# Reshaping a minibinder against a KTSC domain-containing protein

The target, a KTSC domain-containing protein from Gimesia: MRFRVFRAFSRLFSRKRDIVNYLSVADGIDFQLRDGTVTPGFRWPDVTRIETYKIDLMVYDEVALRFSTSTGRYEILEGHAAFQDCFAELEQQFGLSPEWYFQVMEQAFETNHRVLYQKAGVGSN

The starting design, a 67-residue minibinder: SELERKYAGLPPAERRRALDLARYRAGVLGNLEEMLGRARLPEQRERIEERRRFFVRLAERVLAQFD

In silico complex, binder last:
């Protein structure tokens, strides 16, 4: 009883920081939360900006894709389940060739930040 | 060079793109080798190896467009 109440309460106060993984679905990305729950995330039509860069994780770097949407900005890392599926989605939904990965990866341990997509008429913020 | 001969039959812009991508490929593989030299834990090394396997397949697909 007490255990069940605690889990229900935690779920009601779930935040963006509770996302531990990203899952590819037919029309976008769903969120996997720390408690194992999967919730609807963002959908490709809602994306206004896509950026790529590397993050220095001390032992190695890792490529990130950052999606700006109406509900927030979401960073998908190479270690996340959806990352590799994003290559096909970027091609199909945004016309982006996977050449961006070659470019961002070329110089080890450098950020190599690039804007891959910006929806027309939306600010670069 | 071998790469310049490989792509000599392409239109100039396409040939330039293929050569640039081949250079990027070499840089990416070097980057992954550098990371392997830093990684100490087996799960870190396996993760880097998975990235390398993924990239090798991706690069094969991308460069095949110039065949």
């Amino acid at each position: 009883m007490r255990f069940r109440v605690f889990r229900a309460f935690s779920r009601l106060f779930s935040r963006k920081r509770d996302i531990v993984n990203y899952l590819s679905v037919a029309d976008g990305i769903d969120f996997q939360l720390r408690d194992g729950t999967v919730t609807p995330g963002f959908r490709w039509p809602d994306v206004t900006r896509i950026e790529t860069y590397k993050i220095d994780l001390m032992v190695y770097d890792e490529v990130a894709l950052r999606f700006s949407t109406s509900t927030g900005r979401y960073e998908i890392l190479e270690g996340h389940a959806a990352f590799q599926d994003c290559f096909a989605e970027l091609e199909q939904q945004f016309g982006l060739s996977p050449e961006w990965y070659f470019q961002v990866m070329e110089q080890a341990f450098e950020t190599n930040h690039r804007v891959l997509y910006q929806k027309a008429g939306v600010g670069s913020n | 060079s071998e790469l310049e001969r490989k792509y000599a039959g392409l239109p100039p812009a396409e040939r330039r793109r293929a050569l640039d991508l081949a250079r990027y490929r070499a840089g990416v593989l070097g980057n992954l080798e550098e990371m392997l030299g830093r990684a100490r834990l087996p799960e870190q090394r396996e993760r880097i190896e998975e990235r390398r396997r993924f990239f090798v397949r991706l690069a094969e697909r991308v460069l095949a467009q110039f065949d």

The site on the target combines a largely hydrophobic helical surface (F87, P98, Y101, F102, M105), hydrophobic loop residues (V59, Y60, A108, F109) and an acidic cluster (D61, E62, E78). The binder covers it with its second and third helices.

Every complex described here is a computed model, and every binding outcome is a prediction rather than a measurement. Each round mutates the template, meaning the best design so far, and is judged against it.

## Round 1

Binder M35 rests on target Y60 and F109, while binder R51 forms salt bridges with target D61 and E78. So if I introduce M35->F/R51->V, does binding go down?

Yes, predicted binding drops sharply. The variant finds no reliable placement on the target, so there are no new contacts to interpret, and this pair alone cannot tell us which mutation costs more.

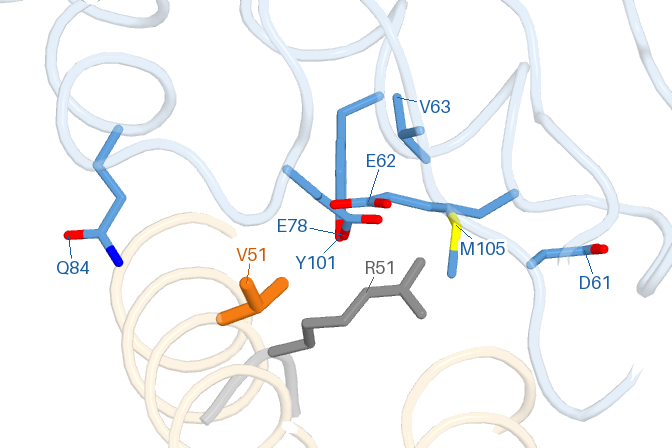
R51->V near target D61, E62, E78 and M105, with the old side chain in gray, the new one in orange and target residues in blue. Here and below, any dashes link polar atoms that lie close in one sampled model; only those that persist from model to model count as bonds in the text.

## Round 2

Besides its salt bridges, binder R51 hydrogen-bonds to the backbone of target D61 and lies against target E78 and M105. Does the R51->V variant represent an improvement in binding?

No, it is a predicted regression. Valine only grazes target E78, Y101 and M105, and is probably too short to fill this space. The loss is smaller than in round 1, suggesting that M35->F does additional harm there.

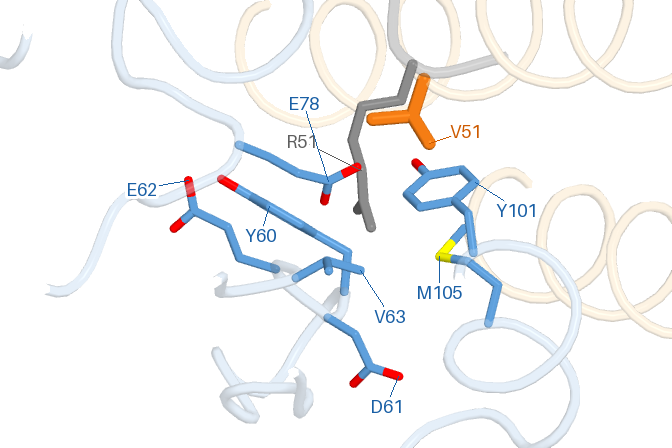
R51->V among target Y60, D61, E78, Y101 and M105.

## Round 3

On helix 2, binder R16 has no lasting contact with the target, and binder E34 just brushes target A108 and F109. I'm curious: does R16->E/E34->I leave the target bound more firmly than the template does?

No, about as firmly in the prediction, so the template stays. Neither new residue holds a contact, which may be why even a charge reversal matters so little.

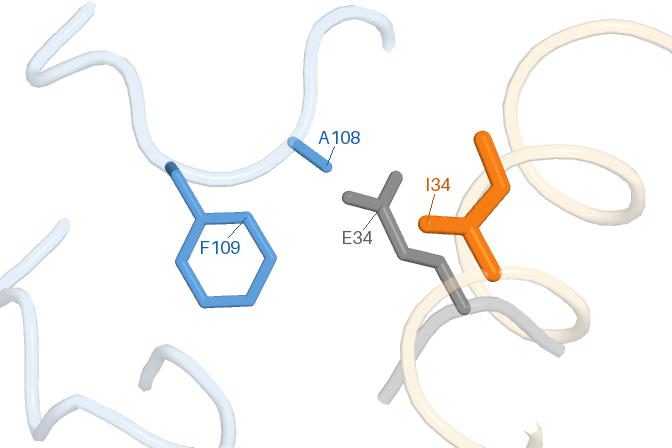
E34->I beside target A108 and F109.

## Round 4

Binder G27 sits within helix 2, in faint contact with target E106. What's the binding outcome of G27->A?

A predicted improvement, and A27 enters the template. Alanine touches target E106 just as lightly, so contacts do not explain the gain. It favors a helix much more than glycine does, and may steady the segment that faces the target.

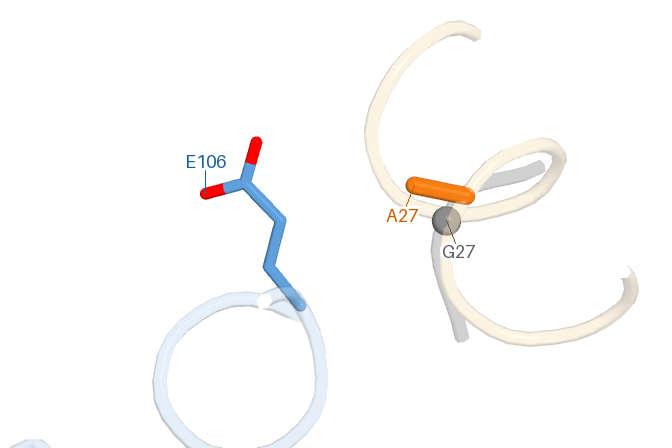
G27->A beside target E106.

## Round 5

Binder A39, in the loop between helices 2 and 3, grazes target V59. Binder F54, on helix 3, lies against target Q84, F87 and Y101. What happens to binding in the A39->S/F54->Y variant?

It is predicted to go down. Serine still grazes target V59, while tyrosine keeps the ring's contacts and adds hydrogen bonds to target E78 and Y101. Those bonds may not repay the cost of stripping water from the hydroxyl, though the serine could also contribute.

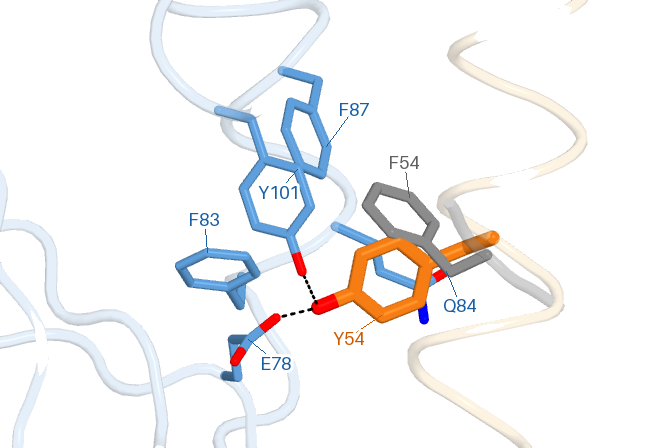
F54->Y among target E78, Q84, F87 and Y101.

## Round 6

On helix 3, binder Q44 meets target V59 and Y60, and binder F55 meets target Y101 and F102. So if I introduce Q44->L/F55->W, does binding go down?

Yes, modelled binding drops steeply. The binder adopts a different pose, with leucine on target F102 and tryptophan on target M105. The larger ring may not fit the original arrangement, but either mutation could drive the shift.

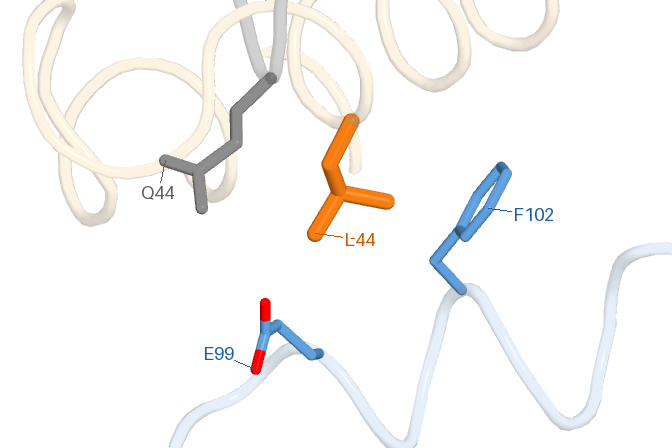
Q44->L near target E99 and F102, with the old binder laid onto the new pose.

## Round 7

Binder L21, on helix 2, touches target E99 and F102, and binder F55 sits against target Y101 and F102. Does the L21->M/F55->Y variant represent an improvement in binding?

No, it is a large predicted regression. Methionine keeps leucine's partners, but tyrosine trades target F102 for F87 and hydrogen-bonds to target E78. Although binder V28 gains target F102, binder L32 loses target M105, binder M35 loses target F109, and binder R51 loses its salt bridge to target D61. The hydroxyl plausibly pulls the interface out of register, though its effect is not isolated.

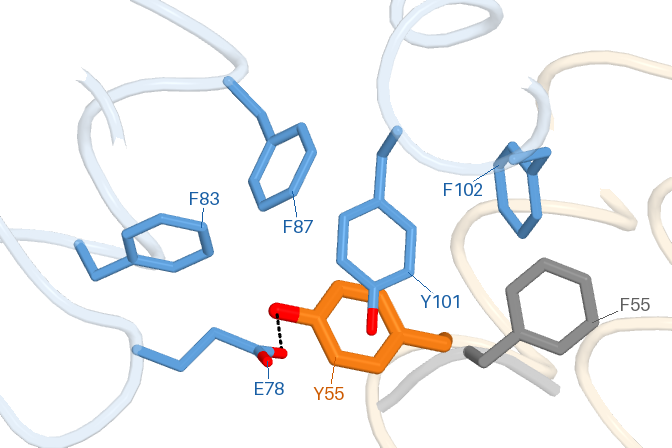
F55->Y among target E78, F87, Y101 and F102.

## Round 8

Binder L21 covers target E99 and F102, while binder V62, late in helix 3, covers target P98 and F102. Does L21->Y/V62->L leave the target bound more firmly than the template does?

No, less firmly, according to the prediction. Leucine keeps valine's partners, whereas tyrosine leaves target F102 and hydrogen-bonds to target E99. Binder R17 loses its salt bridge to that glutamate as binder R23 gains one to target E106. Reduced cover of target F102 may be the cost, but both mutations remain suspects.

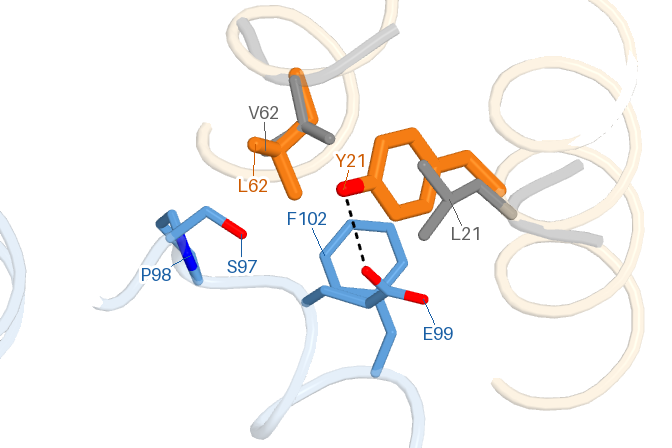
L21->Y/V62->L around target P98, E99 and F102.

## Round 9

Binder A27 skims target E106. Binder R47, on helix 3, leans on target Y60 and forms a salt bridge with target E62. What's the binding outcome of A27->M/R47->K?

A computed reduction. Methionine makes fuller contact with target E106, and lysine hydrogen-bonds to target Y60, but the salt bridge disappears and binder F54 loses target Y101. Arginine's longer reach may suit target E62 better, or methionine's bulk may disturb the fit.

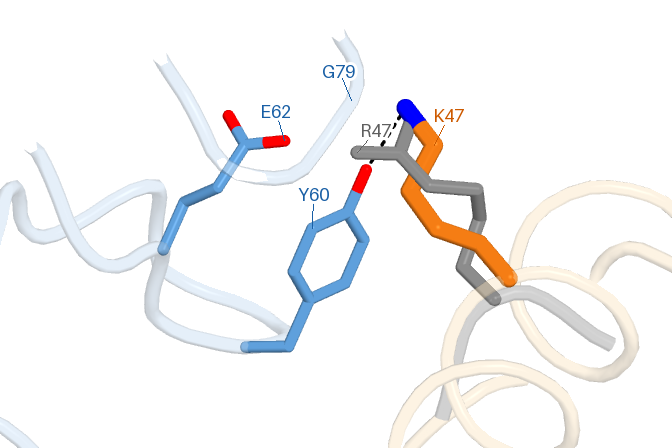
R47->K near target Y60, E62 and G79.

## Round 10

The ring of binder F55 nestles against target Y101 and F102. What happens to binding in the F55->W variant, with nothing else changed?

It is expected to go down a long way. Tryptophan retains target Y101 but loses F102, as tyrosine does in round 7. The space seems to suit a plain phenyl ring, and this mutation alone could account for a loss as large as that of round 6.

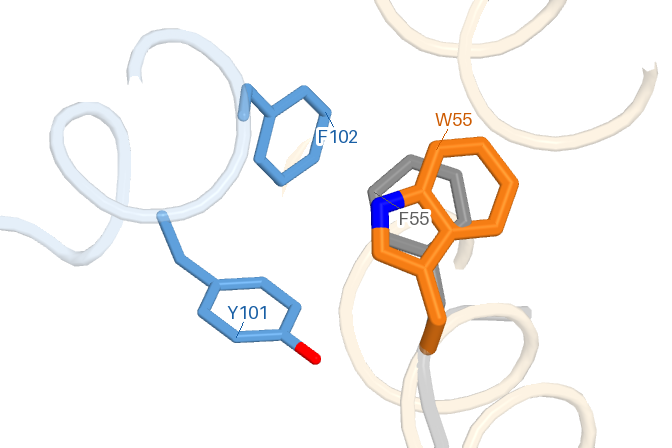
F55->W beside target Y101 and F102.

## Round 11

Binder N31, on helix 2, hydrogen-bonds to the backbone of target E106 and touches target A108. Binder A39 scarcely reaches target V59. So if I introduce N31->E/A39->V, does binding go down?

Yes, it drops in the prediction. Glutamate gives up the backbone bond and forms a salt bridge with target K54, but also lies near the like-charged target D61. Valine contacts target V59 and Y60, while binder M35, Q44 and R51 lose target F109, V59 and M105, respectively. Charge repulsion or crowding at the loop could outweigh the new contacts.

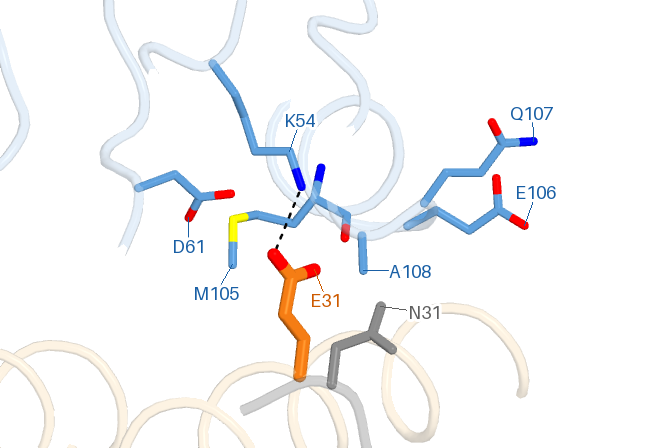
N31->E among target K54, D61, E106 and A108.

## Round 12

Binder N31 bonds to the target backbone at E106, and binder L58, on helix 3, fits among target F87, P98, Y101 and F102. Does the N31->S/L58->W variant represent an improvement in binding?

No, the prediction is a severe regression. Serine bonds to the backbone of target E106 and A108, and binder V28 and M35 pick up target F102 and D61, respectively. Tryptophan, however, loses target F102. An oversized ring in the hydrophobic center seems the likelier culprit, although neither mutation is tested alone.

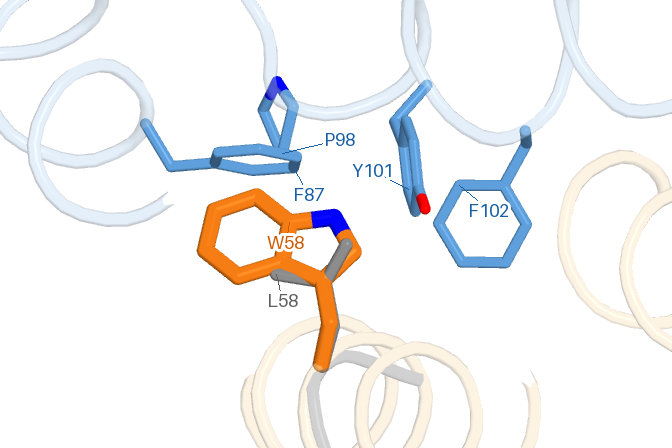
L58->W among target F87, P98, Y101 and F102.

## Round 13

Binder A39 lightly touches target V59, and binder F54 spans target Q84, F87 and Y101. I'd appreciate your insight: does A39->E/F54->M leave the target bound more firmly than the template does?

No, it is predicted to bind far less firmly. No trustworthy arrangement of the complex emerges, so contacts cannot explain the result. Losing an aromatic ring and adding a negative charge near an acidic site are both possible causes.

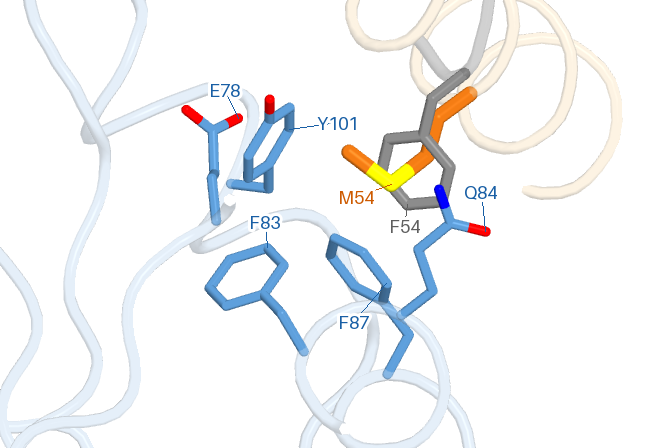
F54->M near target Q84, F87 and Y101.

## Round 14

Binder A39 sits at the edge of target V59, and binder Q44 lies across target V59 and Y60. What's the binding outcome of A39->F/Q44->D?

A large predicted reduction. Both new residues contact target V59, but binder positions 44 and 35 lose target Y60, even as binder R47 gains a hydrogen bond to it. Poorer packing around that tyrosine may be responsible, whether it comes from the short, charged aspartate or the bulky phenylalanine.

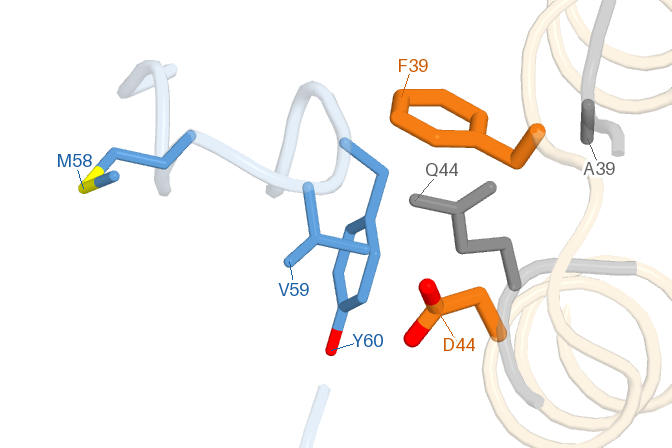
A39->F/Q44->D beside target M58, V59 and Y60.

## Round 15

Binder R51 still pairs with target D61 and E78 and rests against target M105. What happens to binding in the R51->I variant?

It is predicted to stay about where it is, and the template keeps arginine. Isoleucine makes no salt bridges but settles against target Y60 and E78, while binder Q44 loses target Y60. Compared with valine in round 2, this suggests that packing can stand in for charge pairing, provided the side chain reaches far enough.

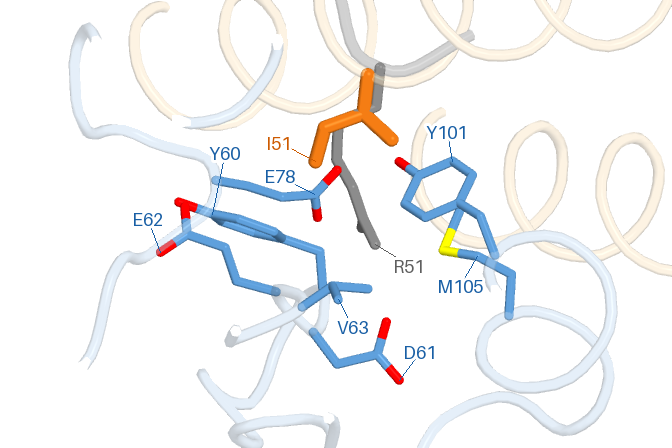
R51->I among target Y60, D61, E78 and M105.

## Round 16

On helix 2, binder L19 makes no persistent target contact, and binder V28 touches target M105. So if I introduce L19->I/V28->I, does binding go down?

No, predicted binding goes up, and both mutations join the template. Binder I19 stays out of the interface, whereas binder I28 reaches target F102, M105 and E106. Its extra carbon probably fills a small gap, though an indirect contribution from I19 cannot be excluded.

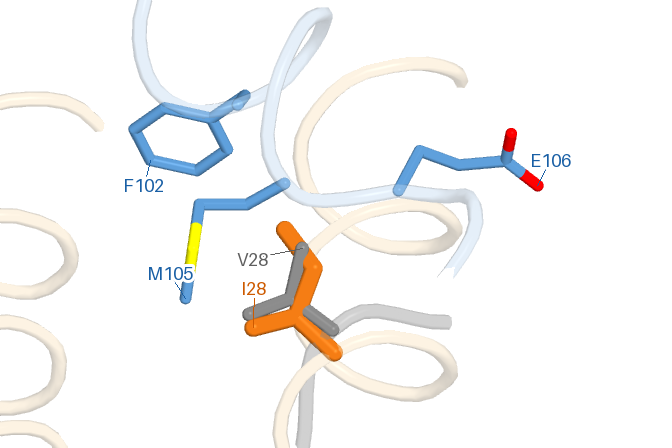
V28->I against target F102, M105 and E106.

## Round 17

Binder F54 continues to cover target Q84, F87 and Y101. Does the F54->V variant represent an improvement in binding?

No, it is a computed regression. Valine retains only target Q84, and nearby binder L58 loses target F102. A small branched side chain apparently cannot reach the target's aromatic rings as phenylalanine does.

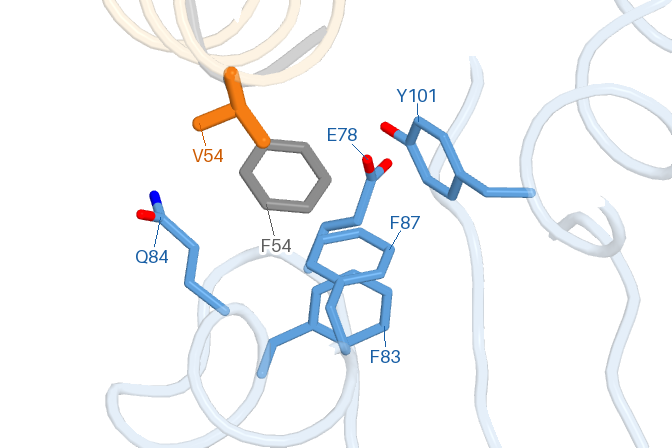
F54->V near target Q84, F87 and Y101.

## Round 18

Binder Y24, on helix 2, lies over target F102 and E106. Binder R51 has salt bridges to target D61 and E78, a bond to the D61 backbone and contact with target M105. Does Y24->A/R51->K leave the target bound more firmly than the template does?

Yes, more firmly in the prediction, and both mutations are kept. Alanine still touches target F102 and E106. Lysine preserves the backbone bond and the salt bridge to target E78, but gives up the D61 salt bridge and the M105 contact. These contacts do not explain the gain. Slimmer side chains may let the helices seat more comfortably, but neither mutation can be credited alone.

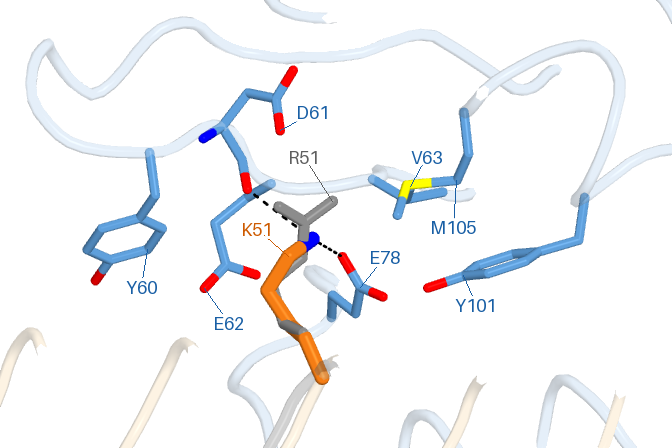
R51->K among target Y60, D61, E78 and M105.

## What this target wants from a binder

The best design carries L19->I/Y24->A/G27->A/V28->I/R51->K. It is predicted to bind far better than the start, and its interface is modelled with confidence.

Its sequence: SELERKYAGLPPAERRRAIDLARARAAILGNLEEMLGRARLPEQRERIEEKRRFFVRLAERVLAQFD

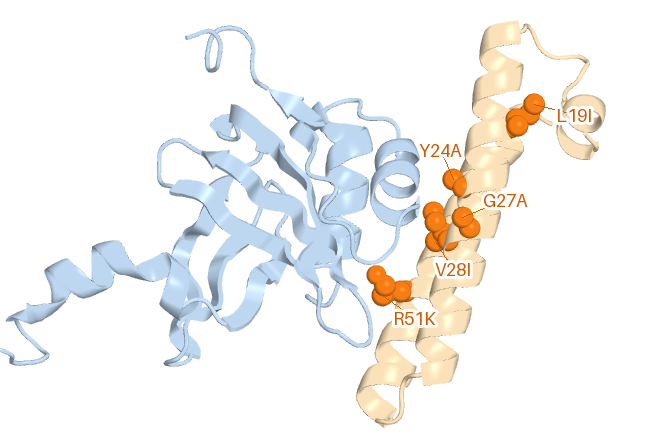
The whole final complex, with the target in pale blue, the binder in pale orange and side chains that differ from the start as orange spheres.

The predictions favor a closely fitted hydrophobic center, with binder F54, F55 and L58 covering target F87, Y101 and F102, supported by binder L21, A59 and V62. On helix 2, they favor alanine over glycine at 27, and the best design pairs a small residue at 24 with isoleucine at 28.

Around that center, the favored design keeps binder M35, Q44 and I48 on target Y60, binder N31 bonded to the target backbone, and binder R17, R47 and R61 paired with target E99, E62 and E91, respectively. Binder position 51 appears to need reach more than charge: lysine, arginine and isoleucine all serve, while valine falls short.

The predictions most directly disfavor tryptophan at binder position 55 and valine at 51 or 54. Paired mutations also caution against tyrosine at 54 or 55, tryptophan at 58, and acidic residues at 31, 39 or 44. A new hydrogen bond or salt bridge often accompanies a predicted loss here, so it is worth seeking only where the surrounding packing survives.